# A minibinder for the ATP synthase delta subunit, swap by swap

Our target is the F0F1 ATP synthase delta subunit of an unclassified Spiroplasma: MIQNWAWALLKLGQEEKQLDIMSKQSIHLIKLFFEYPRIIDILSTHNLEKQKQRKIIDKIFQDKANDIFVNFFKLLIDRNNFRQVRLILKVFRNLCNERANVFYGIVFSTIKLQQEVIDKIEKKIGKILQQKVELVNKIDLSLIAGIKVKVQDQIFDGSIKGRLLAMKRNIENK

And here is our starting minibinder, 72 residues long: MTEEEEFEEEYEEEFREIFELLKEKFGGDEEFAEILVEVLKPDTRYLIRQGQKERARELVKLYREALEEELQ

Here is the predicted structure of the unmutated complex.
């Protein structure tokens, strides 16, 4: 069960007092598995011996990820659960955020937002959620104007509908 | 009054109207409406700095008209 695996990882990180570092590293690990999904396929196949898969973990991660992650990935291999590694890490990150009382999210916009604007959005969403919120800004050109904020599974939509905004490209295009 | 001063007064008046429309769209939430004005202004200010005041007027008008249409 994905939640049980994520909880086990959290407990290990707590016992070793490494949760802060591990929470930050989990962001990069999730992106890595998204960009290179074949890594998951190789480490999940029944066509390779588990010892070979464990050596592949060492080769890829040993000097690049916390030892707790390296050992946890080997355990996932041994228990035939590595295919779920992205979901496990996503739940782990959410558990870390709940314990730190900080929710992480994304604010989508069509142009790069100044930090002062991001700070105001964080405070507004934080009041609504009654939690400290930290946002990264990402560009999403399918938004015509305004913003969209995604925190956990919640969406806060401050966009302007795009019916008239097909014309916006013509105005900006000189 | 100069041409530049007239443009700036028109611009700020349009954004006051946009603010009121945003506030209406989001249930009277003044704080969120203020944030959204800050999100919308940079595109228009870029056009002004590039000497493209008529394009900036068109963009500001487009924002206002889109909000008016949503609130029908």
């Amino acid at each position: 069960m994905i939640q049980n695996w994520a909880w086990a990882l959290l407990k290990l990180g707590q016992e070793e007092k490494q949760l802060d570092i591990m929470s930050k590293q989990s962001i990069h690990l999730i992106k890595l598995f998204f960009e290179y999904p074949r890594i998951i396929d190789i480490l999940s196949t029944h066509n390779l011996e588990k010892q070979k898969q464990r050596k592949i973990i060492d080769k890829i991660f040993q000097d690049k990820a916390n030892d707790i992650f390296v050992n946890f990935f080997k355990l996932l291999i041994d228990r035939n659960n590595f295919r779920q590694v992205r979901l496990i890490l996503k739940v782990f990150r959410n558990l870390c955020n709940e314990r730190a009382n900080v929710f992480y999210g994304i604010v989508f916009s069509t142009i790069k937002l100044q930090q002062e604007v991001i700070d105001k959005i964080e405070k507004k969403i934080g009041k609504i959620l009654q939690q400290k919120v930290e946002l990264v800004n990402k560009i999403d050109l399918s938004l015509i104007a305004g913003i969209k904020v995604k925190v956990q599974d919640q969406i806060f939509d401050g966009s302007i509908k795009g019916r008239l905004l097909a014309m916006k490209r013509n105005i900006e295009n000189k | 009054m100069t041409e530049e001063e007239e443009f700036e007064e028109e611009y700020e008046e349009e954004f006051r109207e946009i603010f009121e429309l945003l506030k209406e769209k989001f249930g009277g939430d003044e704080e969120f409406a203020e944030i959204l004005v800050e999100v919308l202004k940079p595109d228009t200010r870029y056009l002004i700095r590039q000497g493209q005041k008529e394009r900036a007027r068109e963009l500001v008008k487009l924002y206002r008209e889109a909000l008016e249409e949503e609130l029908q």

The site has a nonpolar floor, including target Ile111, Ala145, Ile147 and Ile160, bordered by a helix carrying Lys120, Lys124 and Lys127. The binder's second helix lies along this floor and turns acidic side chains toward the lysines, while its third helix meets the target's C-terminal stretch. Every structure and binding effect I describe, however plausible, is a prediction and has not been measured.

## The loop and the third helix

We begin with F26K, in the loop after the binder's first helix, and it is predicted to destabilize the complex severely. Phe26 rests against target Gly158, where the lack of a side chain lets a flat ring approach the backbone. With lysine, the binder cannot be placed reliably, so I can only infer that a flexible, charged chain suits this spot poorly. We keep Phe26.

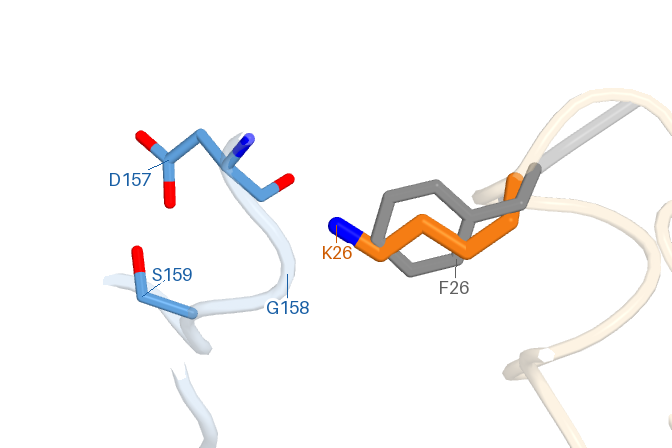
F26K is laid onto the earlier pose near target Asp157, Gly158 and Ser159, with the old side chain gray, the new one orange and target residues blue. Only one of the repeated predictions is pictured each time, with dashes for its possible hydrogen bonds; the text follows the consensus of the predictions, so the two can differ.

Next comes L62E, in the third helix, and predicted affinity is higher. Leu62 lies against target Leu164 and Met167, whereas glutamate forms a salt bridge with target Arg163. The binder also shifts: its Lys25 hydrogen-bonds to the backbone of target Asp157, and its Phe26 and Phe32 leave target Gly158 for Phe156 and Ile125, respectively. The gain may owe as much to this reseating as to the salt bridge. This becomes the running best.

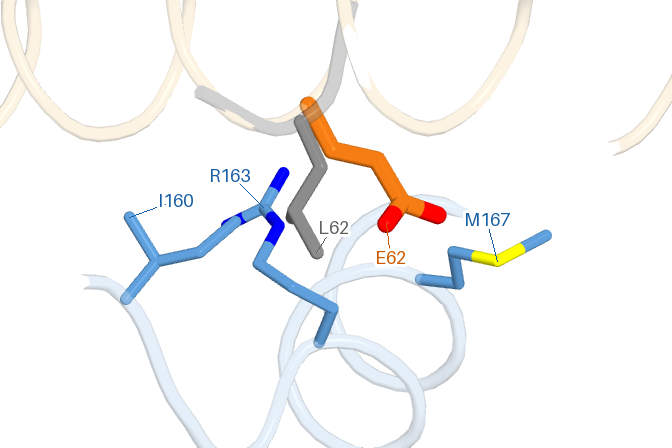
L62E is shown with the old binder laid onto the new pose, beside target Ile160, Arg163 and Met167.

## The far end of the second helix and its surroundings

With Y46H, in the second helix, predicted affinity is essentially unchanged. Neither ring holds a lasting contact with the target, so there is little to gain or lose, and the swap is set aside.

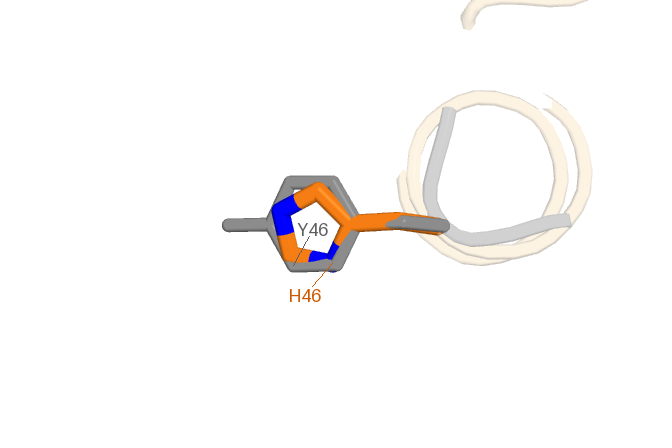
Y46H is shown with no target residue near enough to draw.

Now take P42L, D43Q and Y46H together, which are predicted to improve binding. Leu42 brushes target Ile111, as proline does, and also Val117. Gln43 preserves the aspartate's hydrogen bonds to target Thr110 and the Gly146 backbone, and both it and His46 now lean on target Ile111. Removing a proline may steady the helix, and a neutral amide may be easier to bury than a charge, but we cannot separate these effects. All three swaps enter the running best.

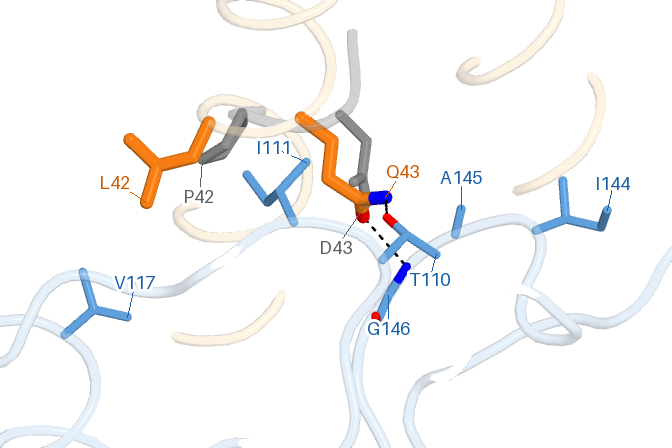
D43Q and P42L appear with target Thr110, Ile111, Val117, Ile144, Ala145 and Gly146.

R45H, on the same helix, makes no appreciable difference to predicted binding. Neither arginine nor histidine engages the target steadily, which suggests that this positive charge matters little to the interface. Arg45 stays.

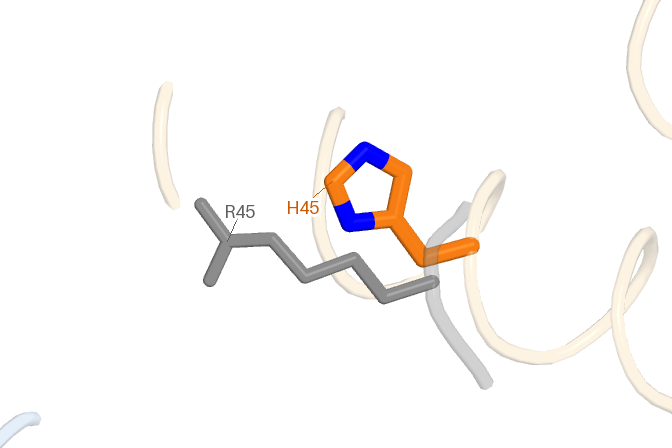
R45H is shown without any target residue in drawing range.

The next step combines L40F and Q43Y in the second helix with A66W in the third, and gives a much poorer predicted binder. Phe40 presses on target Ala145, and Trp66 reaches target Ser159 as well as Ile160. Tyr43 bonds to the backbone of target Ile144 but gives up glutamine's hydrogen bonds, and binder Lys25 loses its bond to target Asp157. The added bulk may disturb the fit, though no single swap can be blamed. We keep none of them.

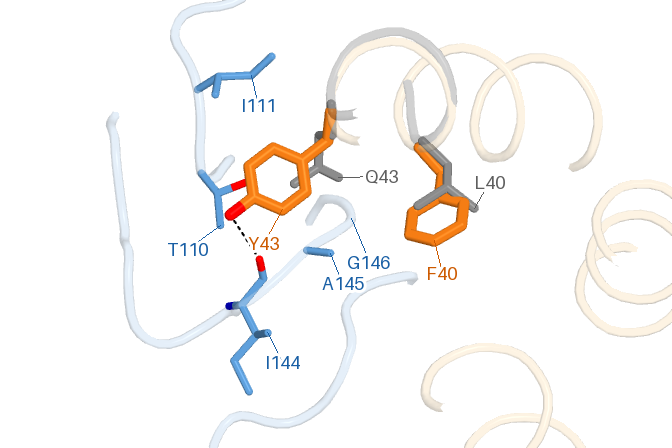
Q43Y and L40F appear beside target Thr110, Ile111, Ile144, Ala145 and Gly146.

E34A, earlier in the second helix, leaves predicted affinity about where it is. Alanine generally favors a helix, but neither it nor the glutamate has a regular partner on the target. The running best stands.

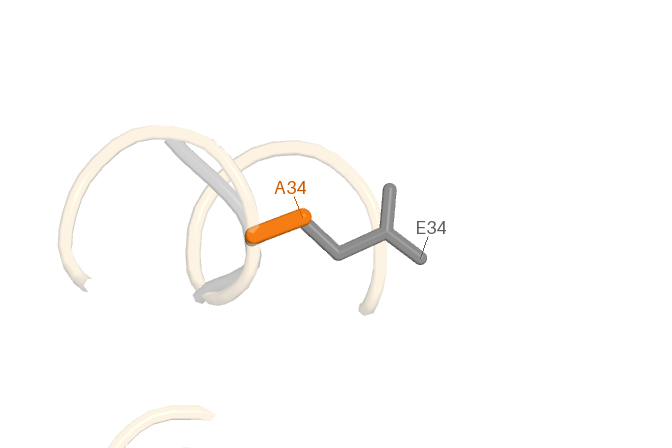
E34A is shown with no target residue close enough to include.

For H46M, the predicted stability of the complex is much the same. Methionine lies against target Ile111 just as histidine does, so this contact seems to accept either a polar ring or a flexible nonpolar chain. We stay with His46.

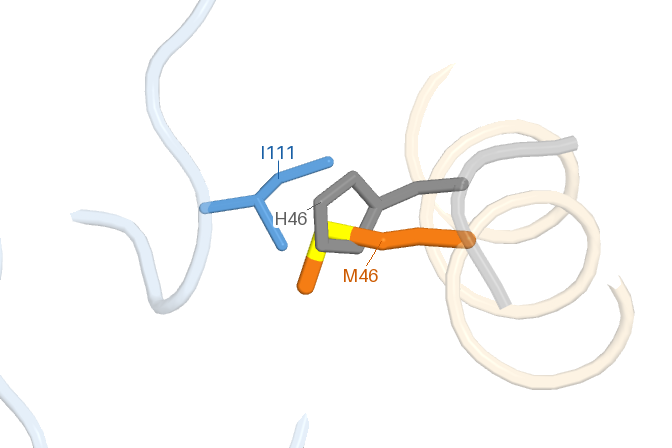
H46M is shown next to target Ile111.

## The floor of the site

Y63L, in the third helix, is predicted to impair binding. Tyr63 covers target Ala145 and Ile160 and hydrogen-bonds to the backbone of target Gly158. Leucine retains the nonpolar contacts but has no hydroxyl for that bond. Other contacts rearrange too, with binder Phe32 leaving target Ile125 and Phe156. I infer that tyrosine's reach and polar tip help position the binder, and Tyr63 remains.

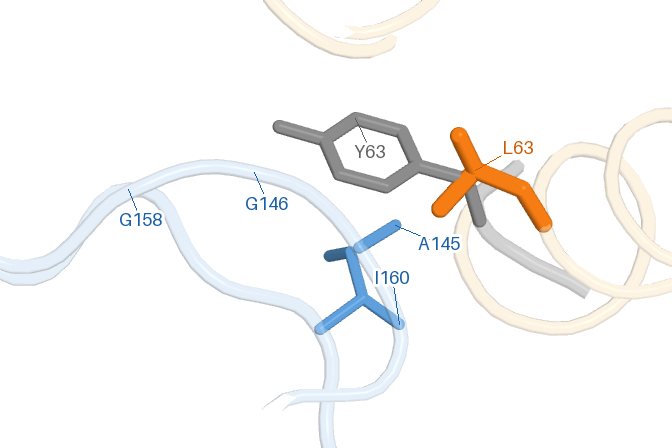
Y63L appears among target Ala145, Gly146, Gly158 and Ile160.

Back on the second helix, Q43V makes predicted affinity far lower. Glutamine reaches between target loops, touching Ile111 and Ala145 and bonding to Thr110 and the Gly146 backbone. Valine keeps only the Ile111 contact. Because this swap comes alone, it is good evidence that the position needs length and hydrogen bonding, neither of which valine supplies. We retain Gln43.

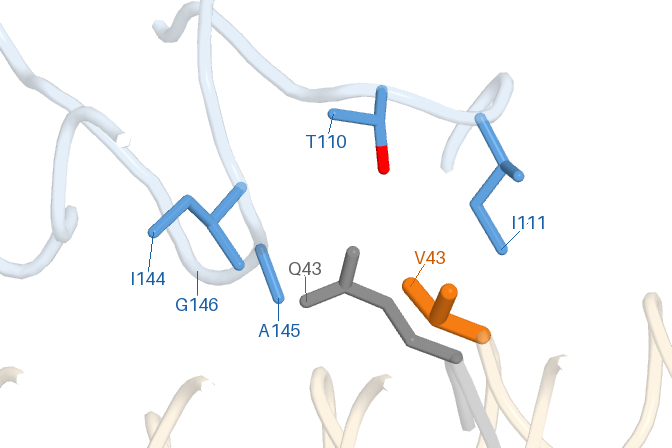
Q43V is shown with target Thr110, Ile111, Ile144, Ala145 and Gly146.

## The lysine-rich border

E31V, near the start of the second helix, is predicted to destabilize the complex greatly. Glu31 forms salt bridges with target Lys124 and Lys127. Valine still touches Lys124 but cannot pair with either charge, and a new contact between binder Ile35 and target Ile121 apparently does not compensate. The glutamate stays.

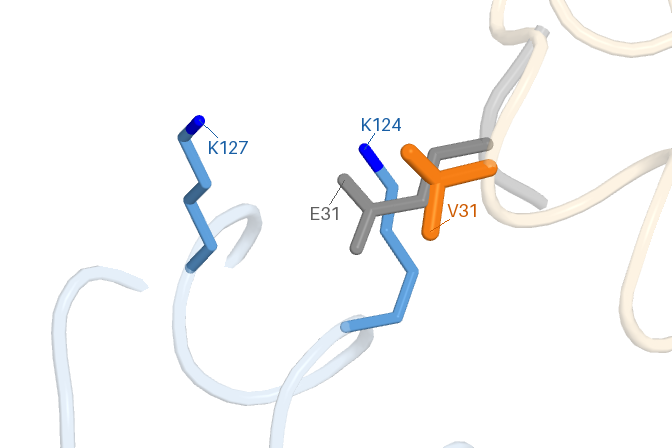
E31V is shown facing target Lys124 and Lys127.

One turn along, I35K yields a far poorer predicted binder. Ile35 nestles against target Lys120 and Lys124, whose long hydrocarbon stems offer nonpolar surface. The variant has no dependable bound arrangement, so we have no new contacts to read. A likely explanation is that it puts a positive charge among positive neighbors while removing a compact hydrophobic group. We keep Ile35.

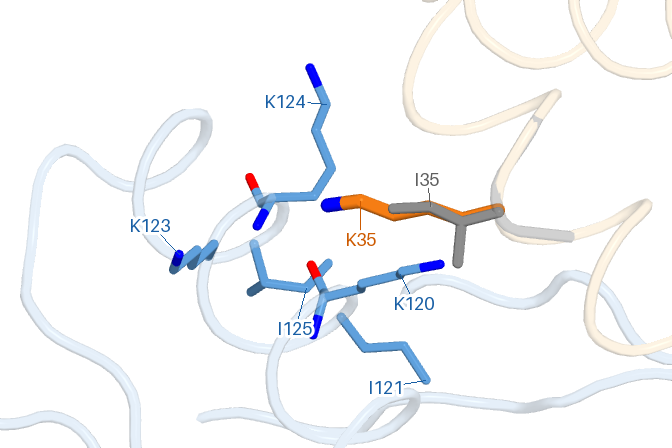
I35K is laid onto the earlier pose beside target Lys120, Ile121, Lys123, Lys124 and Ile125.

## Around the target's Ile144 loop and Ile147 strand

R16E, E34A and E62L, one swap in each helix, together leave predicted binding about level. Positions 16 and 34 have no persistent target contact before or after. Glu62 by now only grazes target Ile144 and Ile160, while the restored leucine meets target Leu165 and Arg169. Notice that the earlier salt bridge to target Arg163 is already absent, so this design seems not to depend on it, although combined swaps could mask one another. The running best is unchanged.

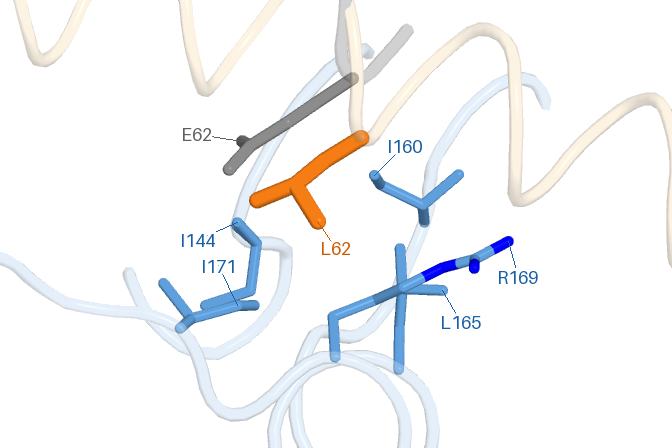
E62L appears with target Ile144, Ile160, Leu165, Arg169 and Ile171.

L59V, in the third helix, is predicted to stabilize the complex. Leu59 sits against target Ile144 and Ala145, and the shorter valine only skims them, while binder Gln43 settles more closely against target Thr110. The contacts do not clearly explain the gain, though less bulk here may let the neighboring helix seat better. Val59 joins the running best.

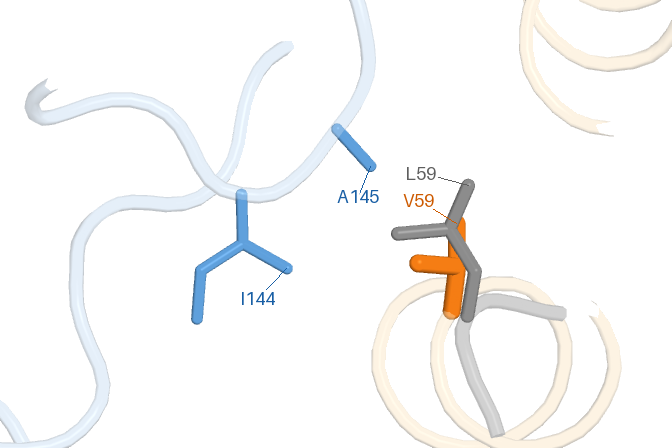
L59V is shown beside target Ile144 and Ala145.

With V39M, in the middle of the second helix, predicted affinity is much lower. Valine contacts target Ile147, and methionine keeps that contact while adding target Val117, so the contacts alone do not account for the loss. Perhaps the longer chain crowds a snug space, or pays a price for being held still. Val39 stays.

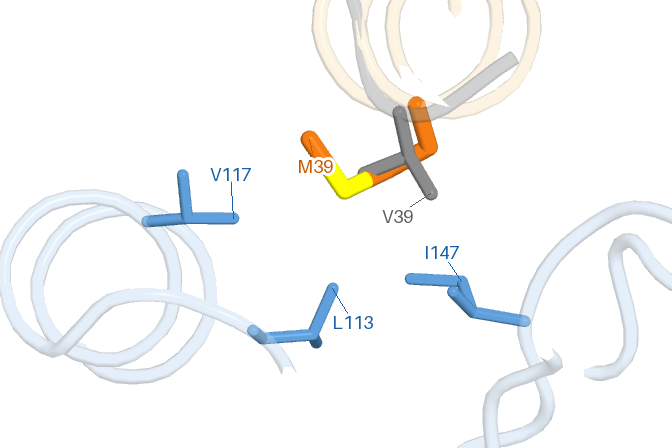
V39M appears among target Leu113, Val117 and Ile147.

E31D and Q43I in the second helix, with R55E in the third, are predicted to impair binding sharply. Asp31 keeps its charge but, being shorter, misses the salt bridges to target Lys124 and Lys127. Ile43 touches target Ile111 and Ala145 but loses glutamine's hydrogen bonds, which at this stage go to target Thr110 and the Ile144 backbone. Position 55 trades a faint contact with target Ile144 for one with Arg169. The losses at 31 and 43 echo the single swaps there, though we cannot apportion the blame. None of these swaps is kept.

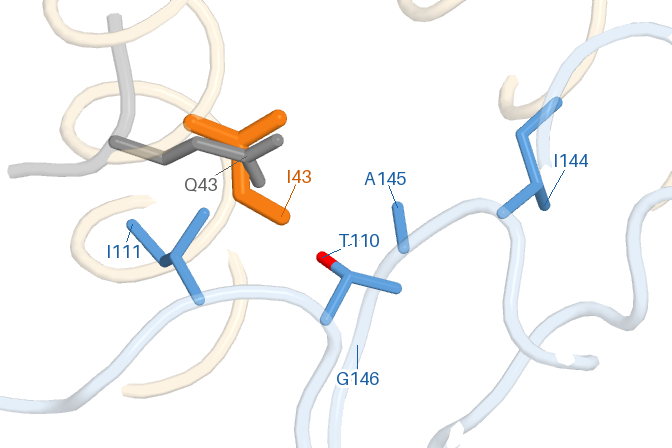
Q43I is shown with target Thr110, Ile111, Ile144, Ala145 and Gly146.

## The interface as a whole

The best design overall carries P42L, D43Q, Y46H, L59V and L62E, and its predicted affinity is far higher than that of the starting design. Its interface is modelled with confidence.

Here is its sequence: MTEEEEFEEEYEEEFREIFELLKEKFGGDEEFAEILVEVLKLQTRHLIRQGQKERAREVVKEYREALEEELQ

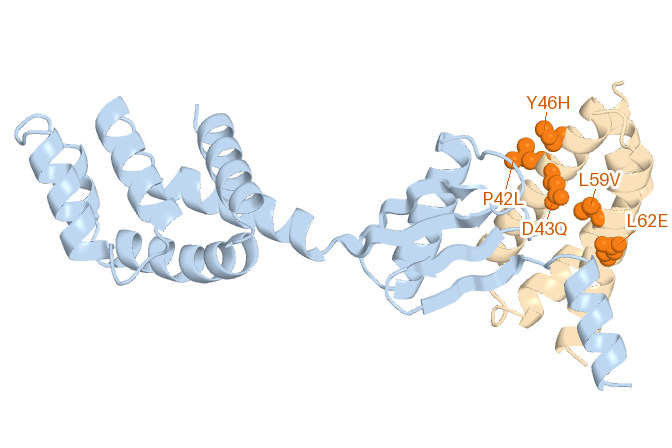
The whole final complex shows the target in pale blue and the binder in pale orange, with side chains that differ from the start as orange spheres.

So what does this target want? Along its lysine-rich helix, the predictions favor an acid with glutamate's reach at binder position 31, next to a hydrophobic side chain such as isoleucine at 35. Binder Asp29 and Glu38 add salt bridges, and Phe32 and Leu36 add nonpolar contacts, though no step tests them.

Across the floor, the predictions favor phenylalanine at binder position 26, compact valines at 39 and 59, and side chains that combine close packing with hydrogen bonds: glutamine at 43 and tyrosine at 63. Positions 34, 45 and 46 tolerate the single swaps tried, and the preference at 62 appears to depend on the rest of the design.

They argue against lysine at 26 or 35, against shortening or neutralizing Glu31, and against trading the polar tips of Gln43 or Tyr63 for plain hydrocarbon. Methionine at 39 and the combined aromatic swaps at 40, 43 and 66 also fare poorly, despite reaching new target residues. In these models, matching a side chain's length and chemistry to its place counts for more than touching more of the target.